Mutations in a minibinder designed against MobC

The target was the plasmid mobilization relaxosome protein MobC from Sphingobacteriaceae.

Target sequence: MPRRKAKECDLLQHKLQTRVNAAKFKQLSELAAKAANGSTSDLLRDILNNRQLVVHTVDKTLAEYMPELIRIRKEINAIGNNINQVTRYFNQCQEETKKIFFATRVAGLYEKSASKAEELLRVIEQLGERWLRK

Starting binder sequence: SLYEEIREAARPILEVILGDDLKPEEVERVARFIYRVVQKAKRGRMSDSEAISAIKSIFLRYFEREMNGGDGGEDVAEYFERYEE

Backbone model:
């Protein structure tokens, strides 16, 4: 495939310079850090072209994780209550077939608990990855 | 600060695991552990993968302790000491 040459009108041939005060410099630096390219020059070019700033998505905040954590806690508590109830039936039951049924039920509830622990570990992993980037 | 972010995230996670048994000093200890692990990884003394694994492991040890009726608290303390340098 032939390579396309850049149009001359797209070449970055001219340099513009000015000075800003410390407050404006801090503001522009913070915006550039959030931009997809991360450069002050790219930020300024986007502004000059009347474009919306392309901001890297800010890491998901703790508030955005809280509904998931609350749901996981409620589900773990519900599983625990079910385990306690079925275990009580197992201990009271004398019939072998029913005891096997209750034991199988408890094993299934423990598997559900392990699954919820894995959901929690995924949240922890995501938080850890974000802390490493900061 | 990064430490404060870690502490505020660790609290609700420990609340999921420990519930009403959660003590304020445990939140601070877990936060210090995670902060040190993150700092070691940023300094190149630990890979990012090892850091994530260590962070996940401390919460998993708390979870396993709760599944055993609170036994194993000394194992958690020994795990913290592994990374306090």

All structures and effects on binding described here were computed predictions, and none was measured.

The first mutant of the starting design, which served as the initial reference, was K42R/K56W. Binder K42 had hydrogen-bonded to the backbone of target W131 and K134 and touched L132, while K56 had rested against target L121. Predicted affinity decreased sharply. No reliable complex emerged, so the contributions of the two mutations could not be separated.

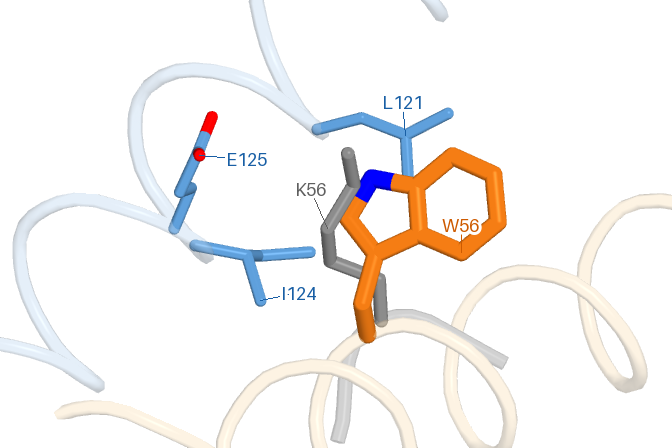
K56W near target L121, I124 and E125, with the old side chain gray, the new one orange and target residues blue. In every panel, a dashed line is a polar contact in that particular model; some don't hold up in repeat predictions, and the text doesn't count them.

D48R reversed the charge of a third-helix residue lying against target L132. The mutation was computed to be neutral. R48 formed a salt bridge with target E129 but also approached the positive R133, and these effects may have canceled.

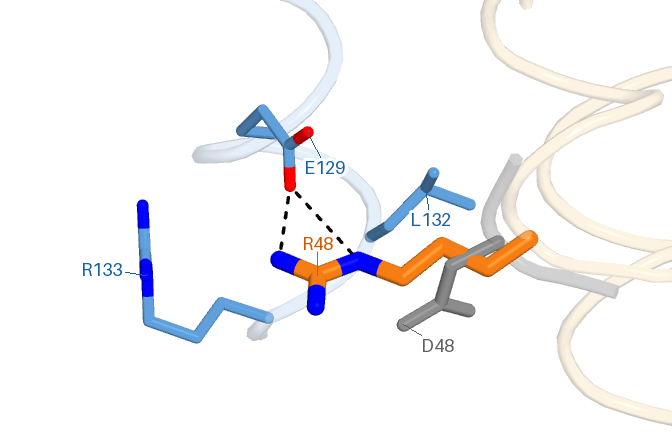
D48R with target E129, L132 and R133.

A9P replaced a first-helix alanine that touched target L62 and W131. It was predicted to be tolerated. The proline met L127 and W131, and binder E8 took up contact with L62, apparently preserving coverage of this hydrophobic patch.

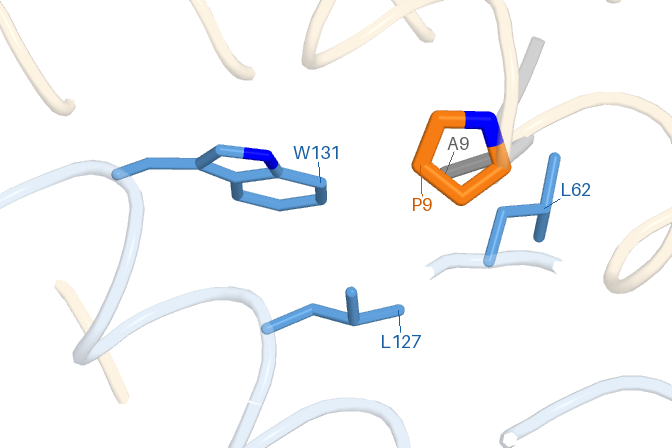
A9P with target L62, L127 and W131.

E5R/E8P altered two first-helix glutamates: E5 had formed a salt bridge with target K134, and E8 had only grazed L62. The pair was computed to be favorable and became the reference. R5 paired with target D59 and hydrogen-bonded to the R130 backbone, while P8 stayed marginal. Binder K42 gained a hydrogen bond to the L132 backbone, although I52 and I55 lost contact with G128 and W131, respectively. The new polar interactions may have helped, but neither mutation was tested alone.

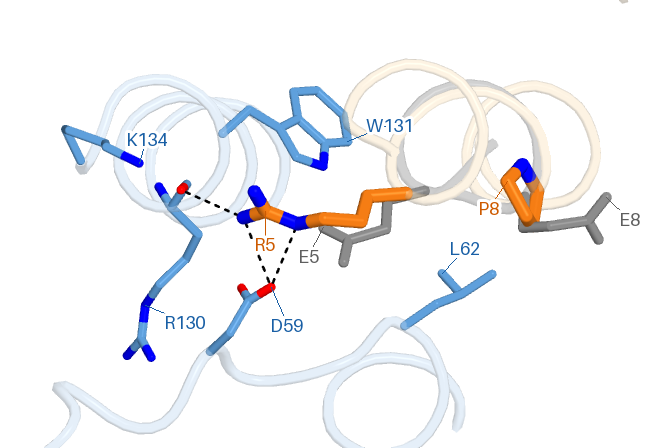
E5R/E8P with target D59, L62, R130, W131 and K134.

D48R was then made in this background, where D48 still touched target L132. Predicted affinity was essentially unchanged. R48 kept that contact and engaged both the side chain and backbone of E129, while binder K42 lost its bond to L132. An added salt bridge here again seemed to offer no net benefit.

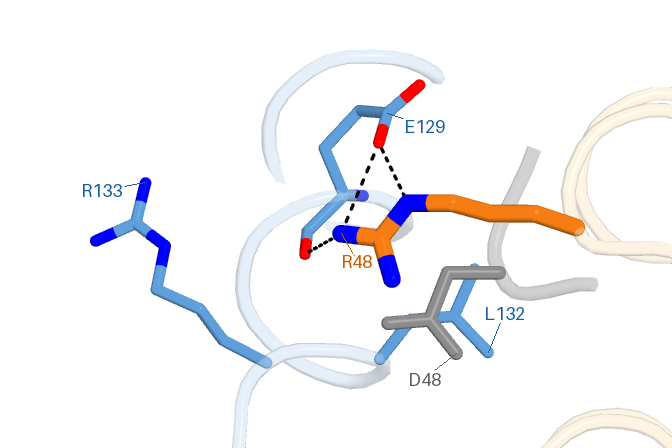
D48R with target E129, L132 and R133.

A9E/E15Y changed the alanine against target L62 and W131 and a glutamate paired with target R73. The combination was computed to be neutral. E9 retained both contacts, adding a salt bridge to R130 and a hydrogen bond to W131, whereas Y15 scarcely reached R73. One ion pair may simply have substituted for another.

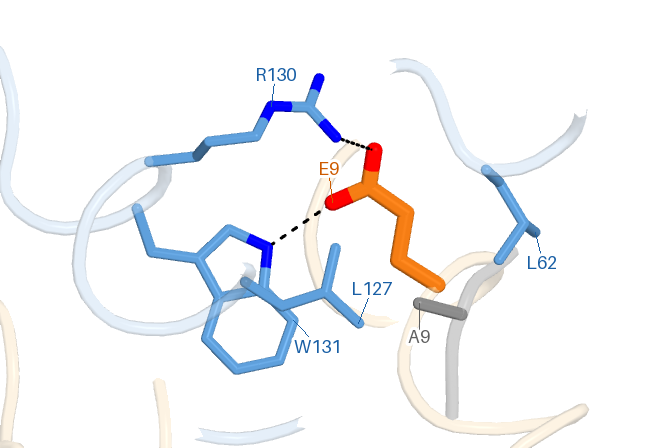
A9E with target L62, L127, R130 and W131.

G19Q added a side chain to a binder loop position that had only brushed target R73. Predicted affinity increased, and this mutant became the reference. Q19 hydrogen-bonded to the R73 backbone and lay against N77, although binder E15 lost its salt bridge to R73. Glutamine's length and polar tip probably extended the interface to a surface that glycine could not reach.

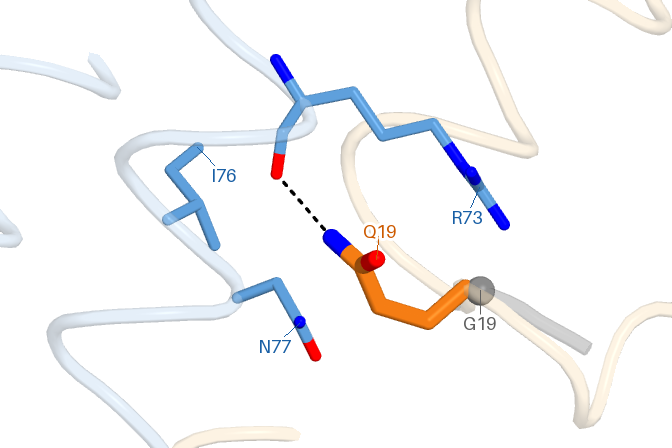
G19Q with target R73, I76 and N77, the old binder superimposed on the new pose.

K56V shortened the third-helix lysine resting on target L121. It was predicted to be severely damaging. V56 still touched L121 and also met E125, but distant contacts disappeared, those of binder Q19 with N77 and F63 with S113. The binder may have shifted. Lysine plausibly suited this site because its flexible stem could cover leucine while placing a positive charge near E125, which neither valine nor tryptophan could do.

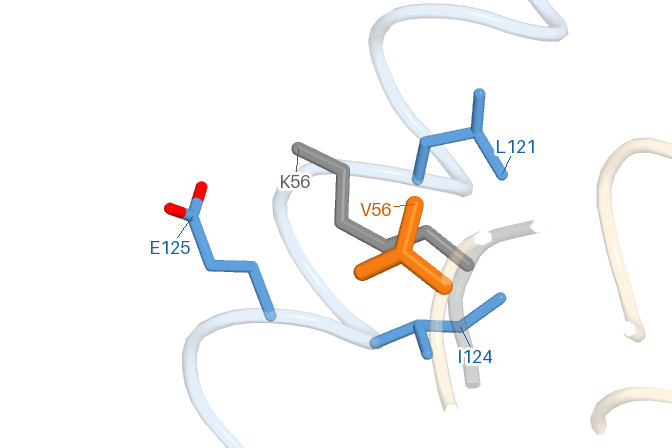
K56V with target L121, I124 and E125.

A51L enlarged a third-helix residue facing target L132. The mutation was computed to be unfavorable. L51 touched L132, but binder V38 and I52 no longer did, despite some new contacts elsewhere. The larger side chain probably crowded its neighbors away from the target leucine.

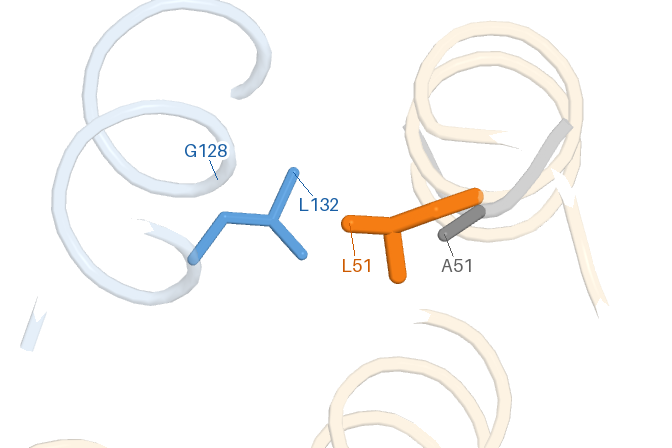
A51L with target G128 and L132.

A51L/K56N combined that mutation with replacement of the lysine on target L121. Predicted affinity decreased steeply, and the binder could not be placed with confidence. The loss exceeded that for A51L alone, consistent with a preference for a long, positive side chain at position 56.

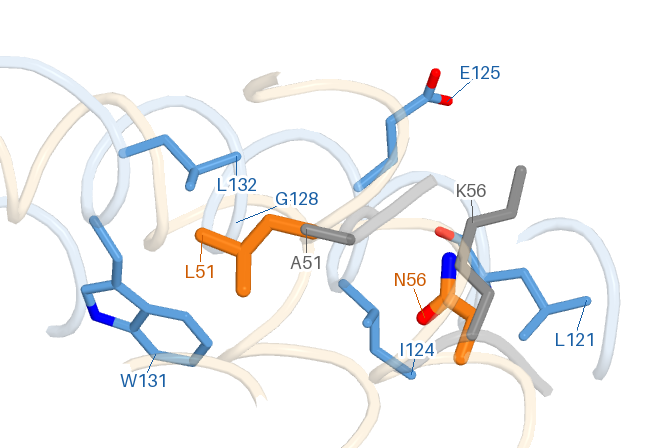
A51L/K56N superimposed on the reference pose, with target L121, I124, E125, G128, W131 and L132.

A41S/I55T introduced hydroxyl groups at binder positions that had made only glancing contact with target L132 and I124, respectively. The mutant was predicted to be tolerated. Both contacts remained marginal, which may explain the indifference. Binder K56 gained contact with I124 and E125, while R5 lost D59 and A51 lost L132.

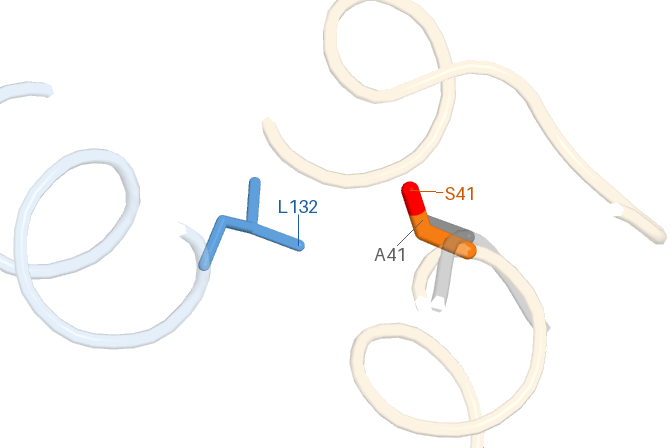
A41S with target L132.

D20G removed a loop side chain that had no persistent contact with the target. Predicted affinity stayed about level. G20 likewise made none, but binder E15 regained its salt bridge with R73, and Q19 traded its earlier contacts for a hydrogen bond to N77. This polar edge appeared to allow several comparable arrangements.

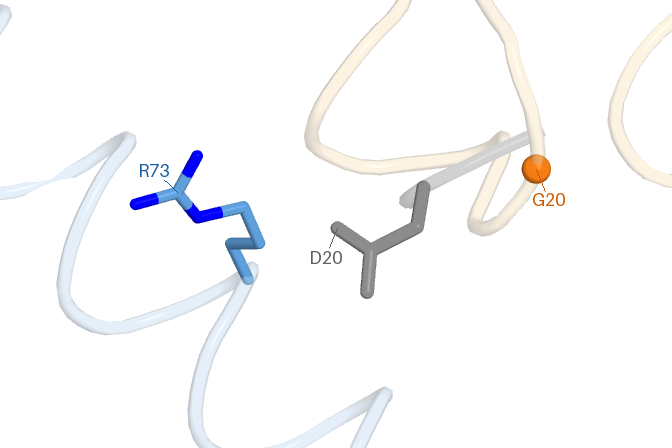
D20G with target R73.

P12A replaced a first-helix proline lying against target M66. It was predicted to be advantageous and was adopted into the reference. A12 kept the M66 contact, while binder R5 lost its interactions with D59 and R130, and I13 lost L69. The contacts therefore did not explain the gain. Alanine may have allowed a more regular helix by restoring the backbone hydrogen-bond donor that proline lacks.

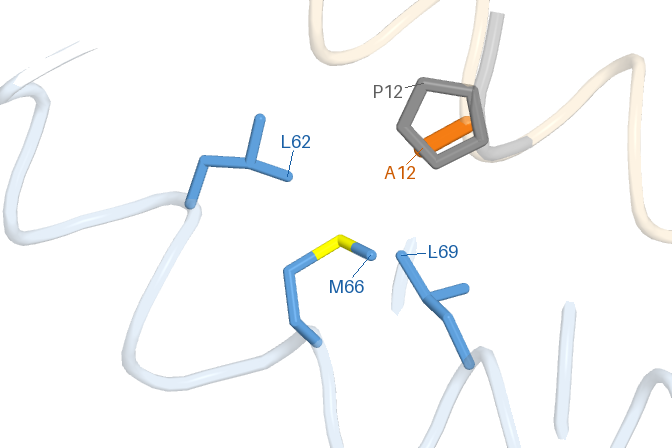
P12A with target L62, M66 and L69.

F63Y added a hydroxyl to the third-helix ring that sat on target S113 and A117. The change was computed to be neutral. Y63 kept those contacts, reached I76 and hydrogen-bonded to the side chain and backbone of S113. The cost of removing water from the hydroxyl may have offset the new bonds.

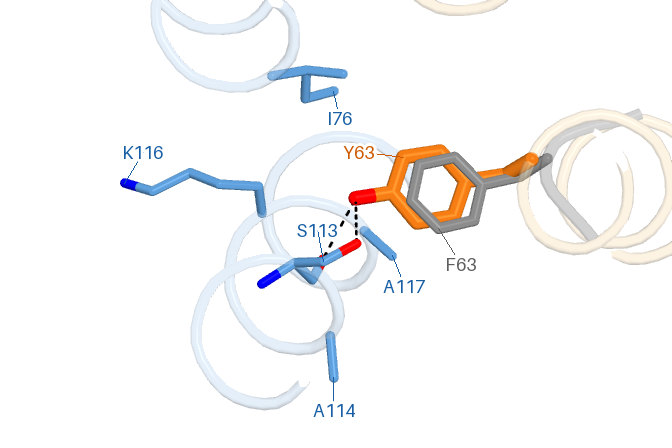
F63Y with target I76, S113, A114, K116 and A117.

I52V trimmed a binder residue that spanned target E125, E129 and L132. Predicted affinity showed little change. V52 retained only E125, which binder K56 now also touched. The lost contacts were presumably dispensable while other residues surrounded L132.

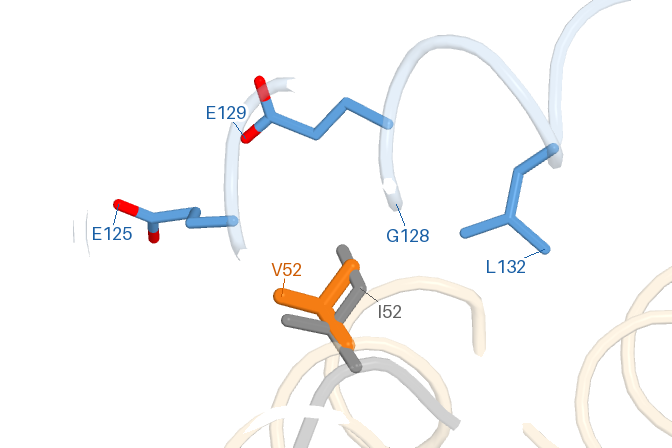
I52V with target E125, G128, E129 and L132.

A9T/I55L changed two binder residues that touched target W131, with A9 also contacting L62. The pair was computed to be unfavorable. Both new residues preserved these contacts and T9 added L127, so the contacts offered no clear explanation. Each position had tolerated other substitutions, and the cause could not be assigned to either mutation.

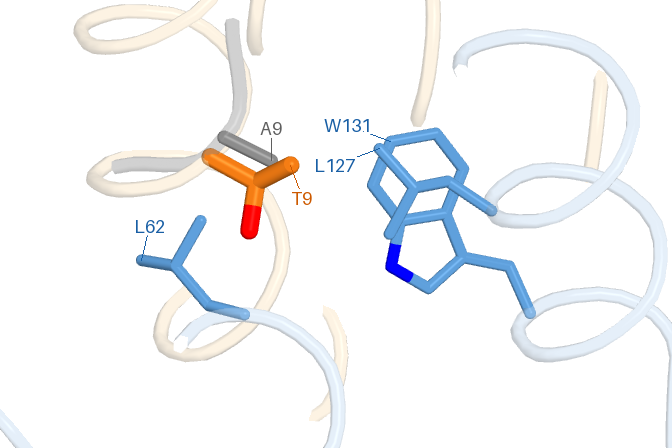
A9T with target L62, L127 and W131.

V16L/I34D altered first-helix V16, which nestled among target L69, I72, R73 and L120, and second-helix I34, which touched W131. Predicted affinity decreased greatly, and no dependable binding mode was found. Leucine may have overfilled its site, aspartate may have buried a charge beside the tryptophan, or both.

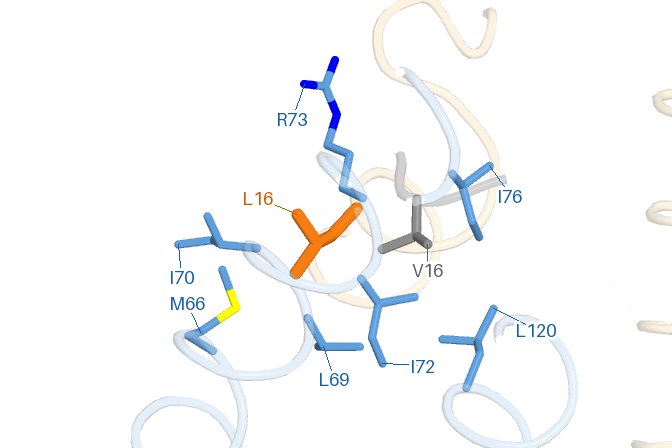
V16L superimposed on the reference pose, with target M66, L69, I70, I72, R73, I76 and L120.

I34L exchanged the isoleucine against target W131 for its isomer. It was predicted to be tolerated and was not carried forward. L34 maintained the contact, suggesting that a similarly sized hydrophobic residue sufficed.

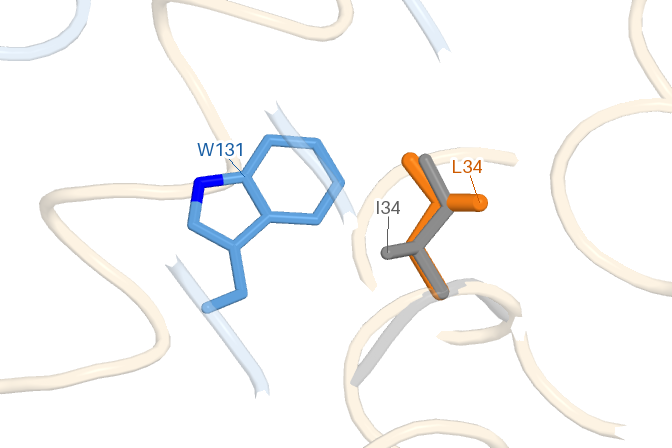
I34L with target W131.

The best design overall was E5R/E8P/P12A/G19Q, with a confidently modeled interface and a predicted affinity far above that of the starting design.

Final binder sequence: SLYERIRPAARAILEVILQDDLKPEEVERVARFIYRVVQKAKRGRMSDSEAISAIKSIFLRYFEREMNGGDGGEDVAEYFERYEE

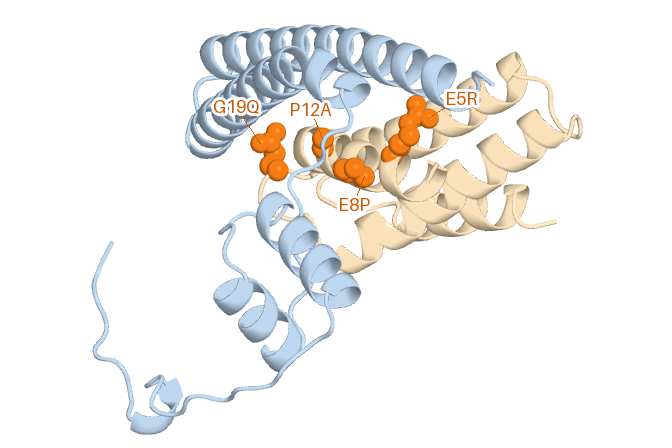
The final complex, with the target pale blue, the binder pale orange and side chains that differ from the start shown as orange spheres.

Overall, the predictions favored broad hydrophobic coverage of the target's helices. Target W131 was enclosed by binder L2, I6, A9, I34, V38 and I55. Target L132 was surrounded by V38, K42, D48, A51 and I52, with K42 also hydrogen-bonding to the nearby backbone. Binder I13, V16, I17 and F59 covered the surface formed by L69, I72, L120 and I124, and F63 and M67 reached A117 and Y110. Many of these positions were never varied, so their importance was inferred from the structure.

The clearest predicted preferences were for lysine at binder position 56, which in the final model lay on L121 and paired with E125, a small residue at 51, alanine over proline at 12, and glutamine over glycine at 19, beside R73 and N77. R5 and P8 were favored as a pair, although R5 did not keep its salt bridge. The predictions argued against replacing K56 or enlarging A51, and against the combinations V16L/I34D and A9T/I55L. Extra salt bridges or hydrogen bonds from positions 9, 48 and 63 brought no computed advantage in the mutants examined.